User: This site poses a two-sided chemical problem. An oily helix sits beside a loop with a charged arginine and several small polar residues, so a binder has to bury greasy side chains on one part without clashing with the polarity of the other. The target is the DUF5615 domain-containing protein from Lewinellaceae, and the binder is a 64-residue minibinder.

Target sequence: MKFLVDTQLPFKLAVALRRMGFEASHTTDYKNGHLLDDEKIREIAIENQQVIITKDADFFNAYILFGAPPKVLYLTFGNISNKALLTYFQDHFEAIYDLFDADSEIIELSRAGYADRTLST

Starting binder sequence: QKKYYFFKKDKGQLSEEQKEFIKAFLELRKKALEVYKKKEDPKKFKEYMKALLIMYNYYFENLA

Computed backbone of the complex, before any changes:
């Protein structure tokens, strides 16, 4: 299972996920990746079978309209330091990975914890 | 430390009420997608998206 970290999130998050043993890239790993709009990022994630990690509501709204693929890890932390974000992922990402491996399609992460927001039969 | 937990059960354990609601949601999504693809009526599309969001939130607050 592969992950794509959205442009608005730190590149260090993709590095941290790779150090934990997961396949992860950042949108800036693609040529002109900082110029990709959300529709192009979704197309790339679908083609490469990547779960999108994002804080942008546009990817949540796209899940509402189109469903998966792509699967989405939707972050609603608000203001969070890079250190706190990385610590949260180091502590909890294995459990989140297991949810996606068990057919979850969208997981919300917040300061209060995580929630499975998948709506499917 | 996690504050929330996974509250979705195995897919085979959905109640009939949950299954019927999801079916209605998916039918509305299909209509919203048709309006989106035409790109001719942005107000109608916004109304469909609002309705989808309302149904989505209702499900997780009341049925899930």
């Amino acid at each position: 299972m592969k992950f794509l970290v959205d442009t608005q999130l730190p590149f260090k998050l993709a590095v941290a996920l790779r150090r934990m043993g997961f396949e992860a890239s950042h949108t800036t790993d693609y040529k002109n990746g900082h110029l990709l709009d959300d529709e192009k990022i979704r197309e790339i994630a679908i083609e490469n079978q990547q779960v999108i990690i994002t804080k942008d509501a546009d990817f949540f709204n796209a899940y509402i309209l189109f469903g998966a693929p792509p699967k989405v890890l939707y972050l609603t932390f608000g203001n969070i330091s890079n250190k706190a974000l990385l610590t949260y992922f180091q502590d909890h990402f294995e459990a989140i990975y297991d949810l996606f491996d068990a057919d979850s399609e969208i997981i919300e992460l917040s300061r209060a914890g995580y929630a499975d927001r998948t709506l499917s039969t | 430390q996690k504050k929330y937990y996974f509250f979705k059960k195995d897919k085979g354990q959905l109640s009939e009420e949950q299954k019927e609601f999801i079916k209605a949601f998916l039918e509305l999504r299909k209509k919203a997608l048709e309006v989106y693809k035409k790109k001719e009526d942005p107000k109608k599309f916004k109304e469909y998206m609002k309705a989808l969001l309302i149904m989505y939130n209702y499900y997780f607050e009341n049925l899930a």

What does the starting interface look like?

Expert: On the target, F60, N61, Y63, I64, L65 and F66 form the helical part, and R117 through T121 form the loop. The binder answers with two helices. L33, Y36, F45 and M49 pack around target L65, R29 bonds to the backbone of I64, and Y56, Y59 and F60 cover the loop around R117 and L119. Both chains have an F60, so I'll say whose it is. The structures and the outcomes here are all computed; no experiment has tested them.

User: Start with Y4P/L53I, one change in the binder's N-terminal loop and one in its second helix. Does the variant lose or gain affinity relative to the working design?

Expert: It gains affinity, by a plain predicted margin, so both substitutions are carried forward. Y4 packs on target A112 and G113, while P4 only grazes Y114. L53 has just a light contact with target F60, but I53 packs on I64. M49 also picks up N61, and Y56 gives up L119. The firmer contact at 53 may be what helps, though the two changes aren't separated.

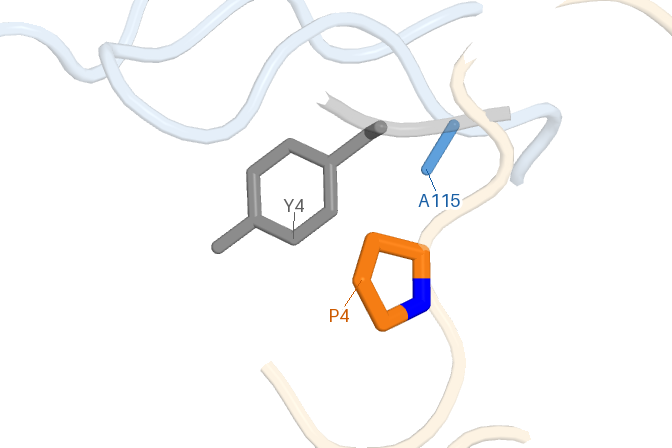
Y4P in close-up near target A115, with the old side chain gray, the new one orange and the target's residues blue. In every panel, a dashed line is a polar contact in that particular model; a bond that most other predictions lack is treated as absent in the text.

User: Any binding benefit from F7L/L33M? The first is in the loop, the second in helix 1.

Expert: None; it's a predicted liability, and the working design stays as it was. L33 packs on target L65 and F66, and M33 keeps only F66. At position 7 one faint contact replaces another, L99 for D116. The lost L65 contact is the likelier cause, because that residue is central to the oily patch.

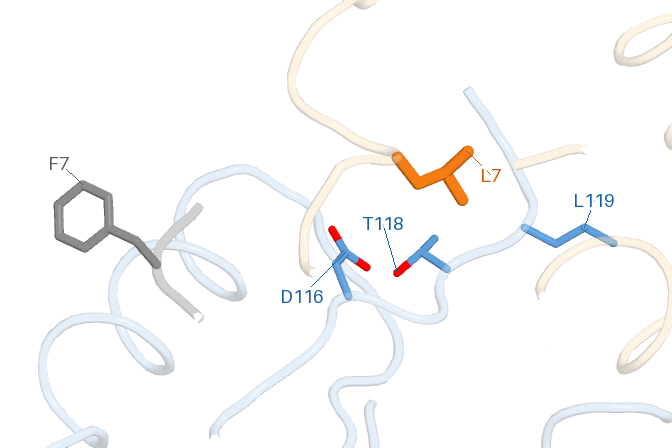
F7L in close-up, with target D116, T118 and L119.

User: What does L33E/I53V/F60T do to the binder's affinity for the target? That puts a charge in helix 1 and smaller side chains at two places in helix 2.

Expert: It lowers it, and the predicted drop is large, so none of the three is kept. In the working design L33 covers L65 and F66, I53 covers I64, and the binder's F60 covers R117 and L119. The variant has no dependable predicted placement, so its new contacts can't be read. A negative charge facing an oily patch is a probable problem, but the trial can't apportion the blame.

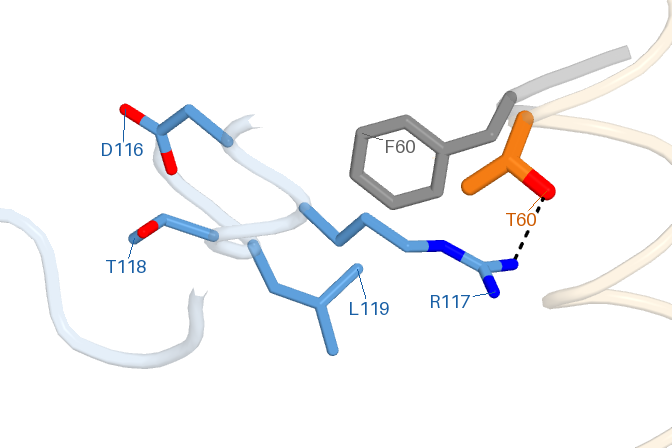
F60T in close-up, with target D116, R117, T118 and L119.

User: What happens to binding if we go with K3M/P4L/L52K? Two are loop changes, and the third places a lysine in helix 2.

Expert: Binding gets much weaker in the prediction, and the working design stands. L52 packs on target I64, whereas K52 has no lasting contact. M3 does gain N61, and L4 brushes target F60, but the whole binder sits differently. Swapping an oily residue for a charged one at 52 probably costs something, although the altered pose blurs the comparison.

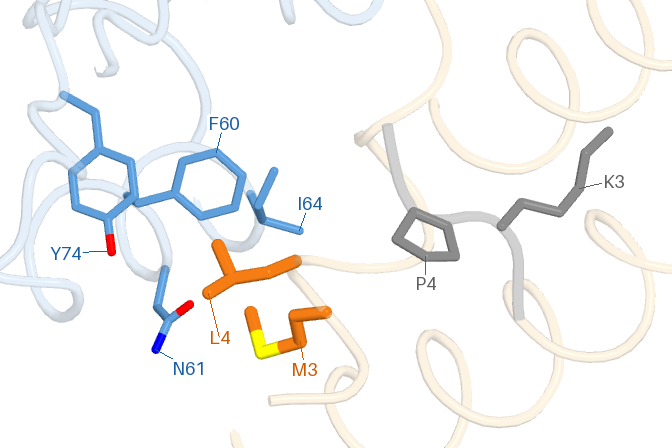
K3M and P4L in close-up, with target F60, N61, I64 and Y74.

User: Consider P4A/Y5E/M49T, with two loop positions and one in helix 2. Does it lose or gain affinity relative to the working design?

Expert: Neither; predicted affinity is about level, and the substitutions aren't adopted. The backbone of Y5 pairs with the backbones of Y114 and A115. E5 loses that pairing but packs on Y114. T49 keeps L65 and drops N61, while A4 makes only light contacts, as P4 does. Elsewhere, L33 and F45 lose L65, but R29 bonds to the backbone of Y63 and packs on F66, and L52 reaches L65. These gains and losses may roughly cancel.

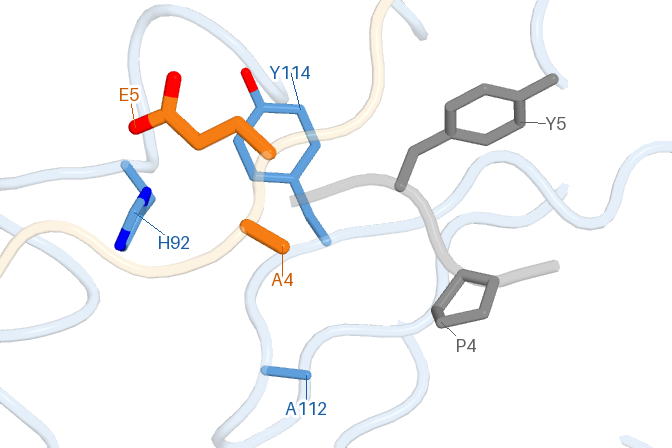
Y5E and P4A in close-up, with target H92, A112 and Y114.

User: Any binding benefit from P4R/Y5F/K9R, all in the loop region?

Expert: No predicted benefit and no harm, so the working design is unchanged. R4 loses P4's faint touch on Y114. F5 gives up the backbone pairing with Y114 and A115 but packs on Y114. K9 lightly touches D116, T118 and S120, and R9 keeps only S120. These were mostly slight contacts to begin with, which may be why little changes.

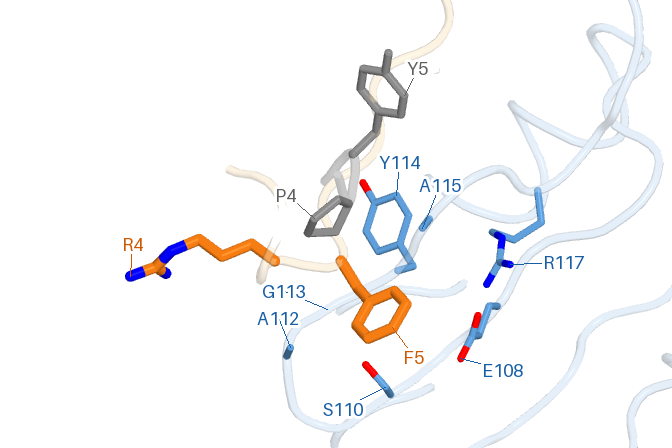
Y5F and P4R in close-up, with target E108, S110, A112, G113, Y114, A115 and R117.

User: What does K8R/Y56F do to affinity? One is in the loop, and the other removes a hydroxyl in helix 2.

Expert: Nothing meaningful; predicted affinity holds steady, and neither change is kept. Y56 packs on target F60, I64 and R117, and its side chain bonds to R117's backbone. F56 loses that bond, keeps the packing and adds Y63. R8 lacks even K8's faint contact with L99. The pose shifts a little, letting I53 reach N61. Extra oily contact may offset the missing hydrogen bond.

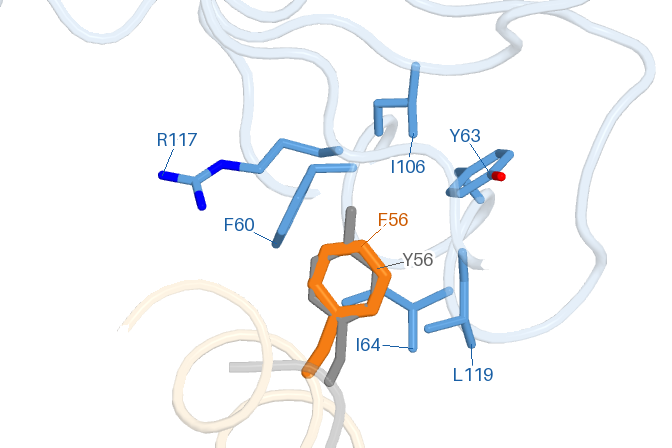
Y56F in close-up, with target F60, Y63, I64, I106, R117 and L119.

User: What happens to binding with P4Y/K8R/Y56H, which tries a histidine at 56?

Expert: Nothing much; it's predicted to be roughly unchanged, and the working design remains. H56 keeps the packing on target F60, I64 and R117, keeps the side-chain bond to R117's backbone, and adds L119. Y4 packs on Y114, and R8 lightly touches S120 and T121. The added contacts bring no clear predicted gain, and the contacts alone don't say why.

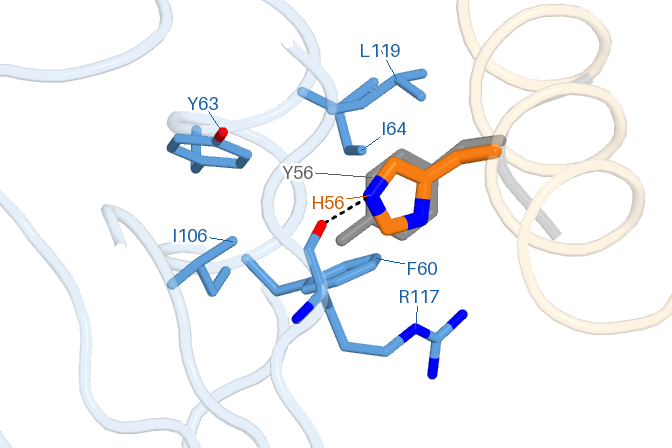
Y56H in close-up, with target F60, Y63, I64, I106, R117 and L119.

User: Next is Y5W/F45Y/I53L, covering the loop and two helix 2 positions. Does it lose or gain affinity?

Expert: It loses affinity, by a plain predicted margin, and nothing is carried forward. W5 packs on A112, G113 and A115, and its side chain bonds to A112's backbone. Y45 still packs on L65. L53, however, leaves I64 for target F60, and F25 also loses I64. Weaker cover of I64 could outweigh the tryptophan's new contacts, but three changes came together.

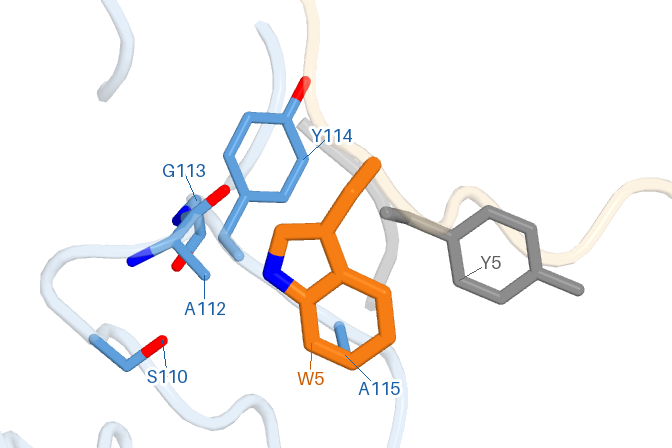
Y5W in close-up, with target S110, A112, G113, Y114 and A115.

User: Any binding benefit from F7Y/Y56W/F60V? The last two are close together in helix 2.

Expert: None; it's a large predicted liability, and the working design stays. W56 keeps its packing and adds L119, but loses the bond to R117's backbone. The binder's F60 packs on both R117 and L119, while V60 holds only R117. Y7 merely trades a light touch on L99 for one on D116. Valine is smaller than phenylalanine, so thinner cover of the loop is a reasonable suspicion.

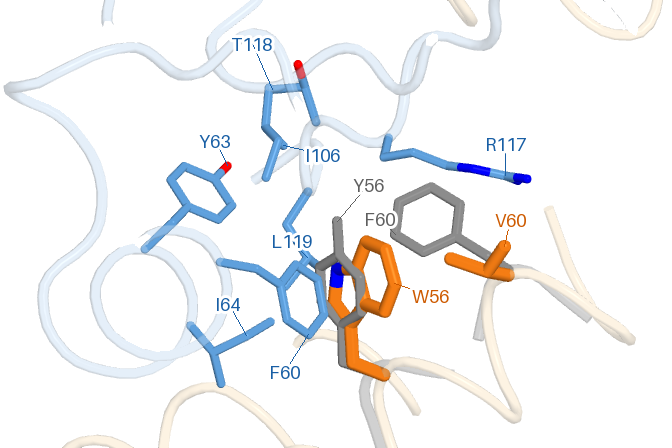
Y56W and F60V in close-up, with target F60, Y63, I64, I106, R117, T118 and L119.

User: What does Y36T/F60I do to affinity? It takes an aromatic ring from each helix.

Expert: It lowers it, again by a large predicted amount, so both rings stay. Y36 packs on target F66, and T36 has no steady contact. I60 keeps R117 but not L119. L33 and F45 also lose L65, and M49 loses N61. K11 gains packing on T121 and a side-chain bond to its backbone, and R29 bonds to Y63's backbone. Those polar gains probably don't replace the lost oily cover.

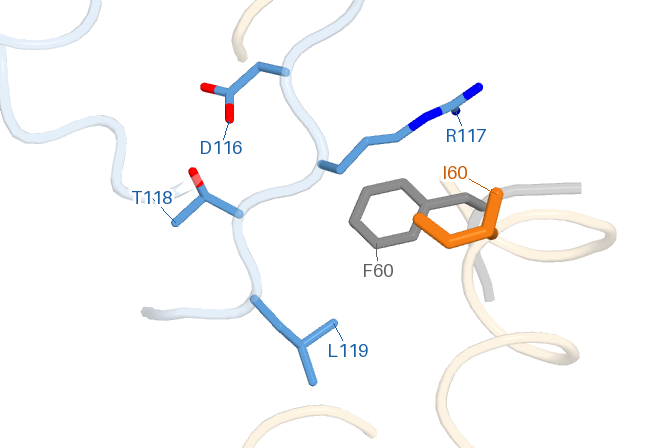
F60I in close-up, with target D116, R117, T118 and L119.

User: What happens to binding with K3E/F60Y, where position 60 stays aromatic but gains a hydroxyl?

Expert: Binding gets much weaker in the prediction, and the working design is kept. Y60's side chain bonds to the backbones of R117 and T118 and still packs on R117, but L119 is lost. L26 gains T121. Neither K3 nor E3 has steady contact. The new hydrogen bonds may not repay the loss of L119, though the charge reversal at position 3 isn't tested separately.

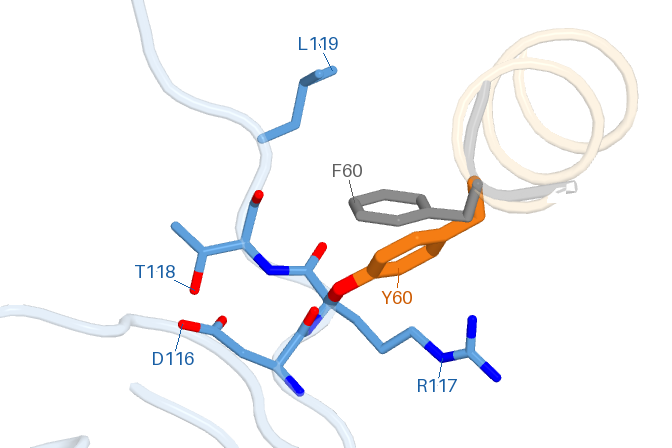
F60Y in close-up, with target D116, R117, T118 and L119.

User: Take F6A/Y56W/F60I, one loop change and two in helix 2. Does it lose or gain affinity?

Expert: It loses affinity, with a large predicted drop, and the working design is untouched. The backbone of F6 pairs with that of Y114, and A6 leaves only a light touch there. W56 keeps its packing on target F60, I64 and R117 without the bond to R117's backbone. I60 again holds R117 and misses L119. Less cover at L119 is a plausible contributor, not an isolated cause.

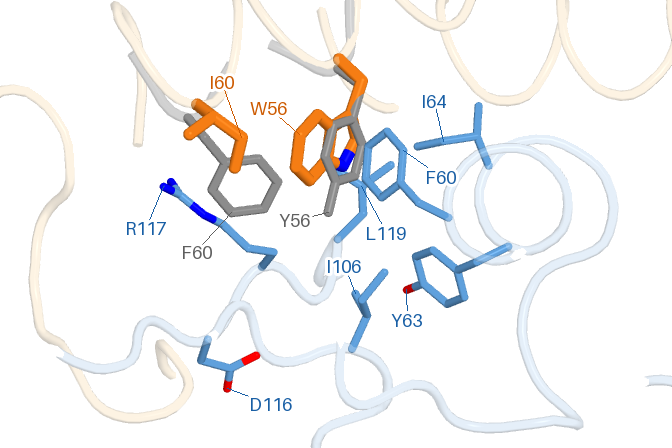
Y56W and F60I in close-up, with target F60, Y63, I64, I106, D116, R117 and L119.

User: Any binding benefit from Y59L/F60M, neighbours near the end of helix 2?

Expert: None; it's a large predicted liability, and both substitutions are dropped. Y59 packs on L119, but L59 only skims it. M60 keeps R117 and loses L119. The pose shifts slightly, so I22 also lets go of L119 while I53 gains N61. With three binder residues pulling back from L119, its exposure probably hurts.

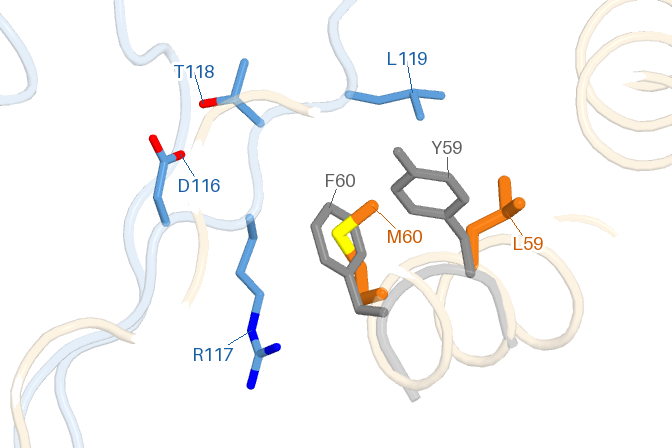
F60M and Y59L in close-up, with target D116, R117, T118 and L119.

User: What does Y5F/F6Q/R29I do to affinity? Two changes are in the loop, and one removes a positive charge from helix 1.

Expert: It lowers it, by a large predicted amount, so the working design holds. R29's side chain bonds to the backbone of I64, and the residue packs on L65. Isoleucine can't make that side-chain bond, which may matter. The variant has no trustworthy pose, however, and positions 5 and 6 change too, so the contacts can't settle the cause.

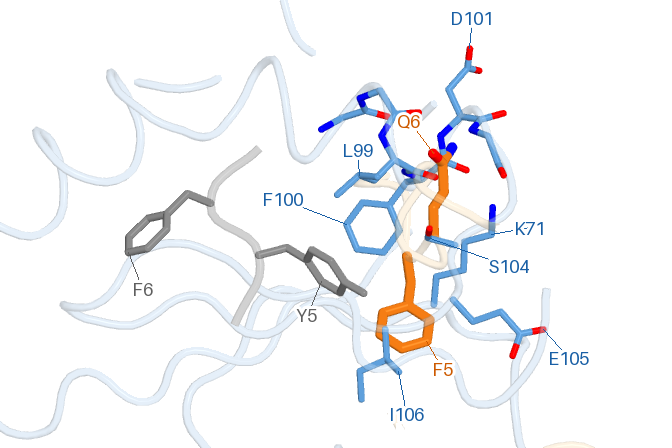
Y5F and F6Q in close-up, with target K71, Y97, D98, L99, F100, D101, A102, S104, E105 and I106.

User: What happens to binding if we go with R29Y/M49A, which alters both helices?

Expert: Binding gets much weaker in the prediction, and neither substitution is kept. R29 has the contacts just described, and M49 packs on N61 and L65. Alanine is much smaller than methionine, so it probably covers less of the oily patch. The predicted placement is again too uncertain to show what Y29 or A49 touches.

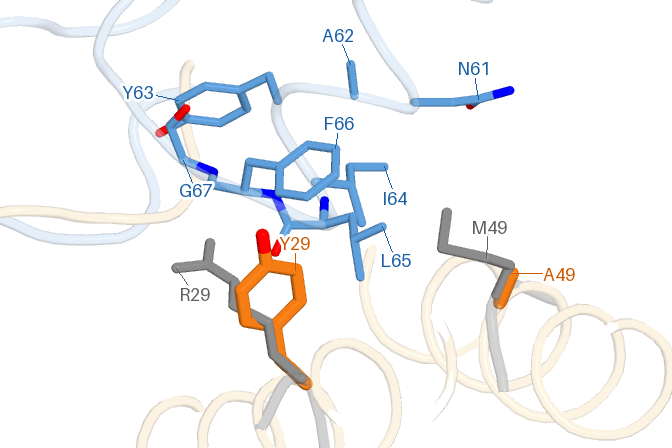
R29Y and M49A in close-up, with target N61, A62, Y63, I64, L65, F66 and G67.

User: Consider F6Y/K37Y/Y56F, in the loop, helix 1 and helix 2. Does it lose or gain affinity relative to the working design?

Expert: It gains affinity, by a plain predicted margin, and all three substitutions are carried forward. Y6 loses the backbone pairing with Y114 and has no steady contact. Y37 lightly touches F66, where K37 has nothing lasting. F56 trades the bond to R117's backbone for packing on Y63, and I53 gains N61. Y56F looks neutral alongside K8R, with the same two gains, so these contacts don't fully explain the improvement.

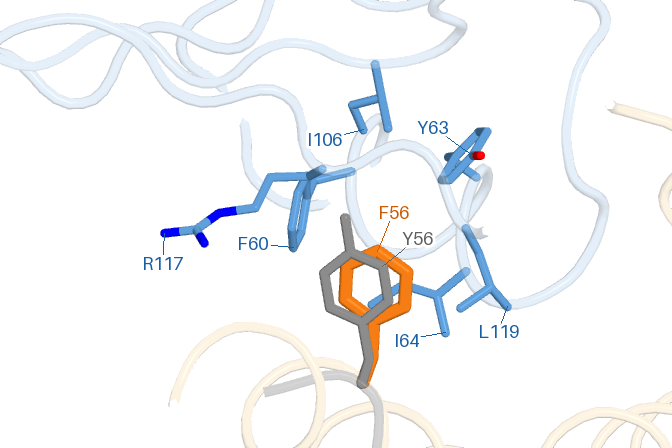
Y56F in close-up, with target F60, Y63, I64, I106, R117 and L119.

User: Which design stands best overall, and what does this target want from a binder?

Expert: The working design after that last trial is the overall best, and it's predicted to be far better than the start. It carries Y4P, F6Y, K37Y, L53I and Y56F.

Final binder sequence: QKKPYYFKKDKGQLSEEQKEFIKAFLELRKKALEVYYKKEDPKKFKEYMKALIIMFNYYFENLA

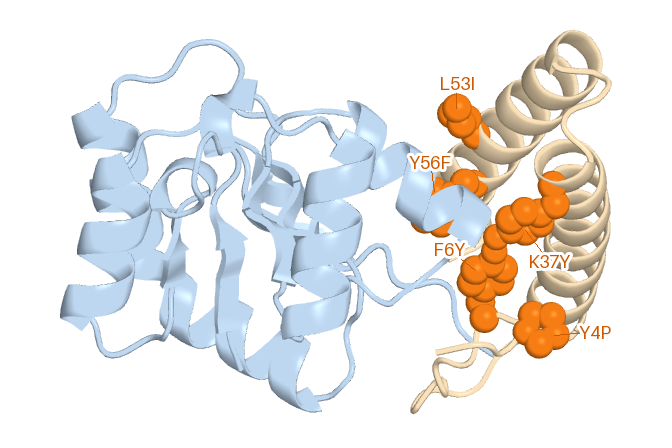
The whole final complex, with the target pale blue, the binder pale orange and the side chains that differ from the start as orange spheres.

For the oily helix, the predictions favor leucine at 33, an aromatic at 36 and oily residues at 45, 49, 52 and 53. Together they cover N61, I64, L65 and F66. Charge at 33 or 52 appears only in large predicted losses. Isoleucine looks best at 53, though valine and leucine were tried there only alongside other changes. Position 49 has some slack, since threonine sits in a neutral trial.

For the loop, phenylalanine at 60 is the clearest preference. Threonine, valine, isoleucine, tyrosine and methionine all come with large predicted losses, and wherever the pose can be read, L119 is lost. Each had company, so the evidence is consistent but not isolated. Tyrosine at 59 supports the same spot. Position 56 accepts tyrosine, phenylalanine or histidine, while tryptophan was tried only beside changes at 60.

Arginine at 29 also seems worth keeping, since both replacements fall in large predicted losses, again in combinations. The N-terminal loop is more forgiving. Position 4 takes proline, alanine, arginine or tyrosine without clear harm, and position 5 tolerates glutamate or phenylalanine in neutral trials. The predictions therefore favor guarding the oily contacts and the cover over L119 first, and not counting on a new hydrogen bond to make up for losing them.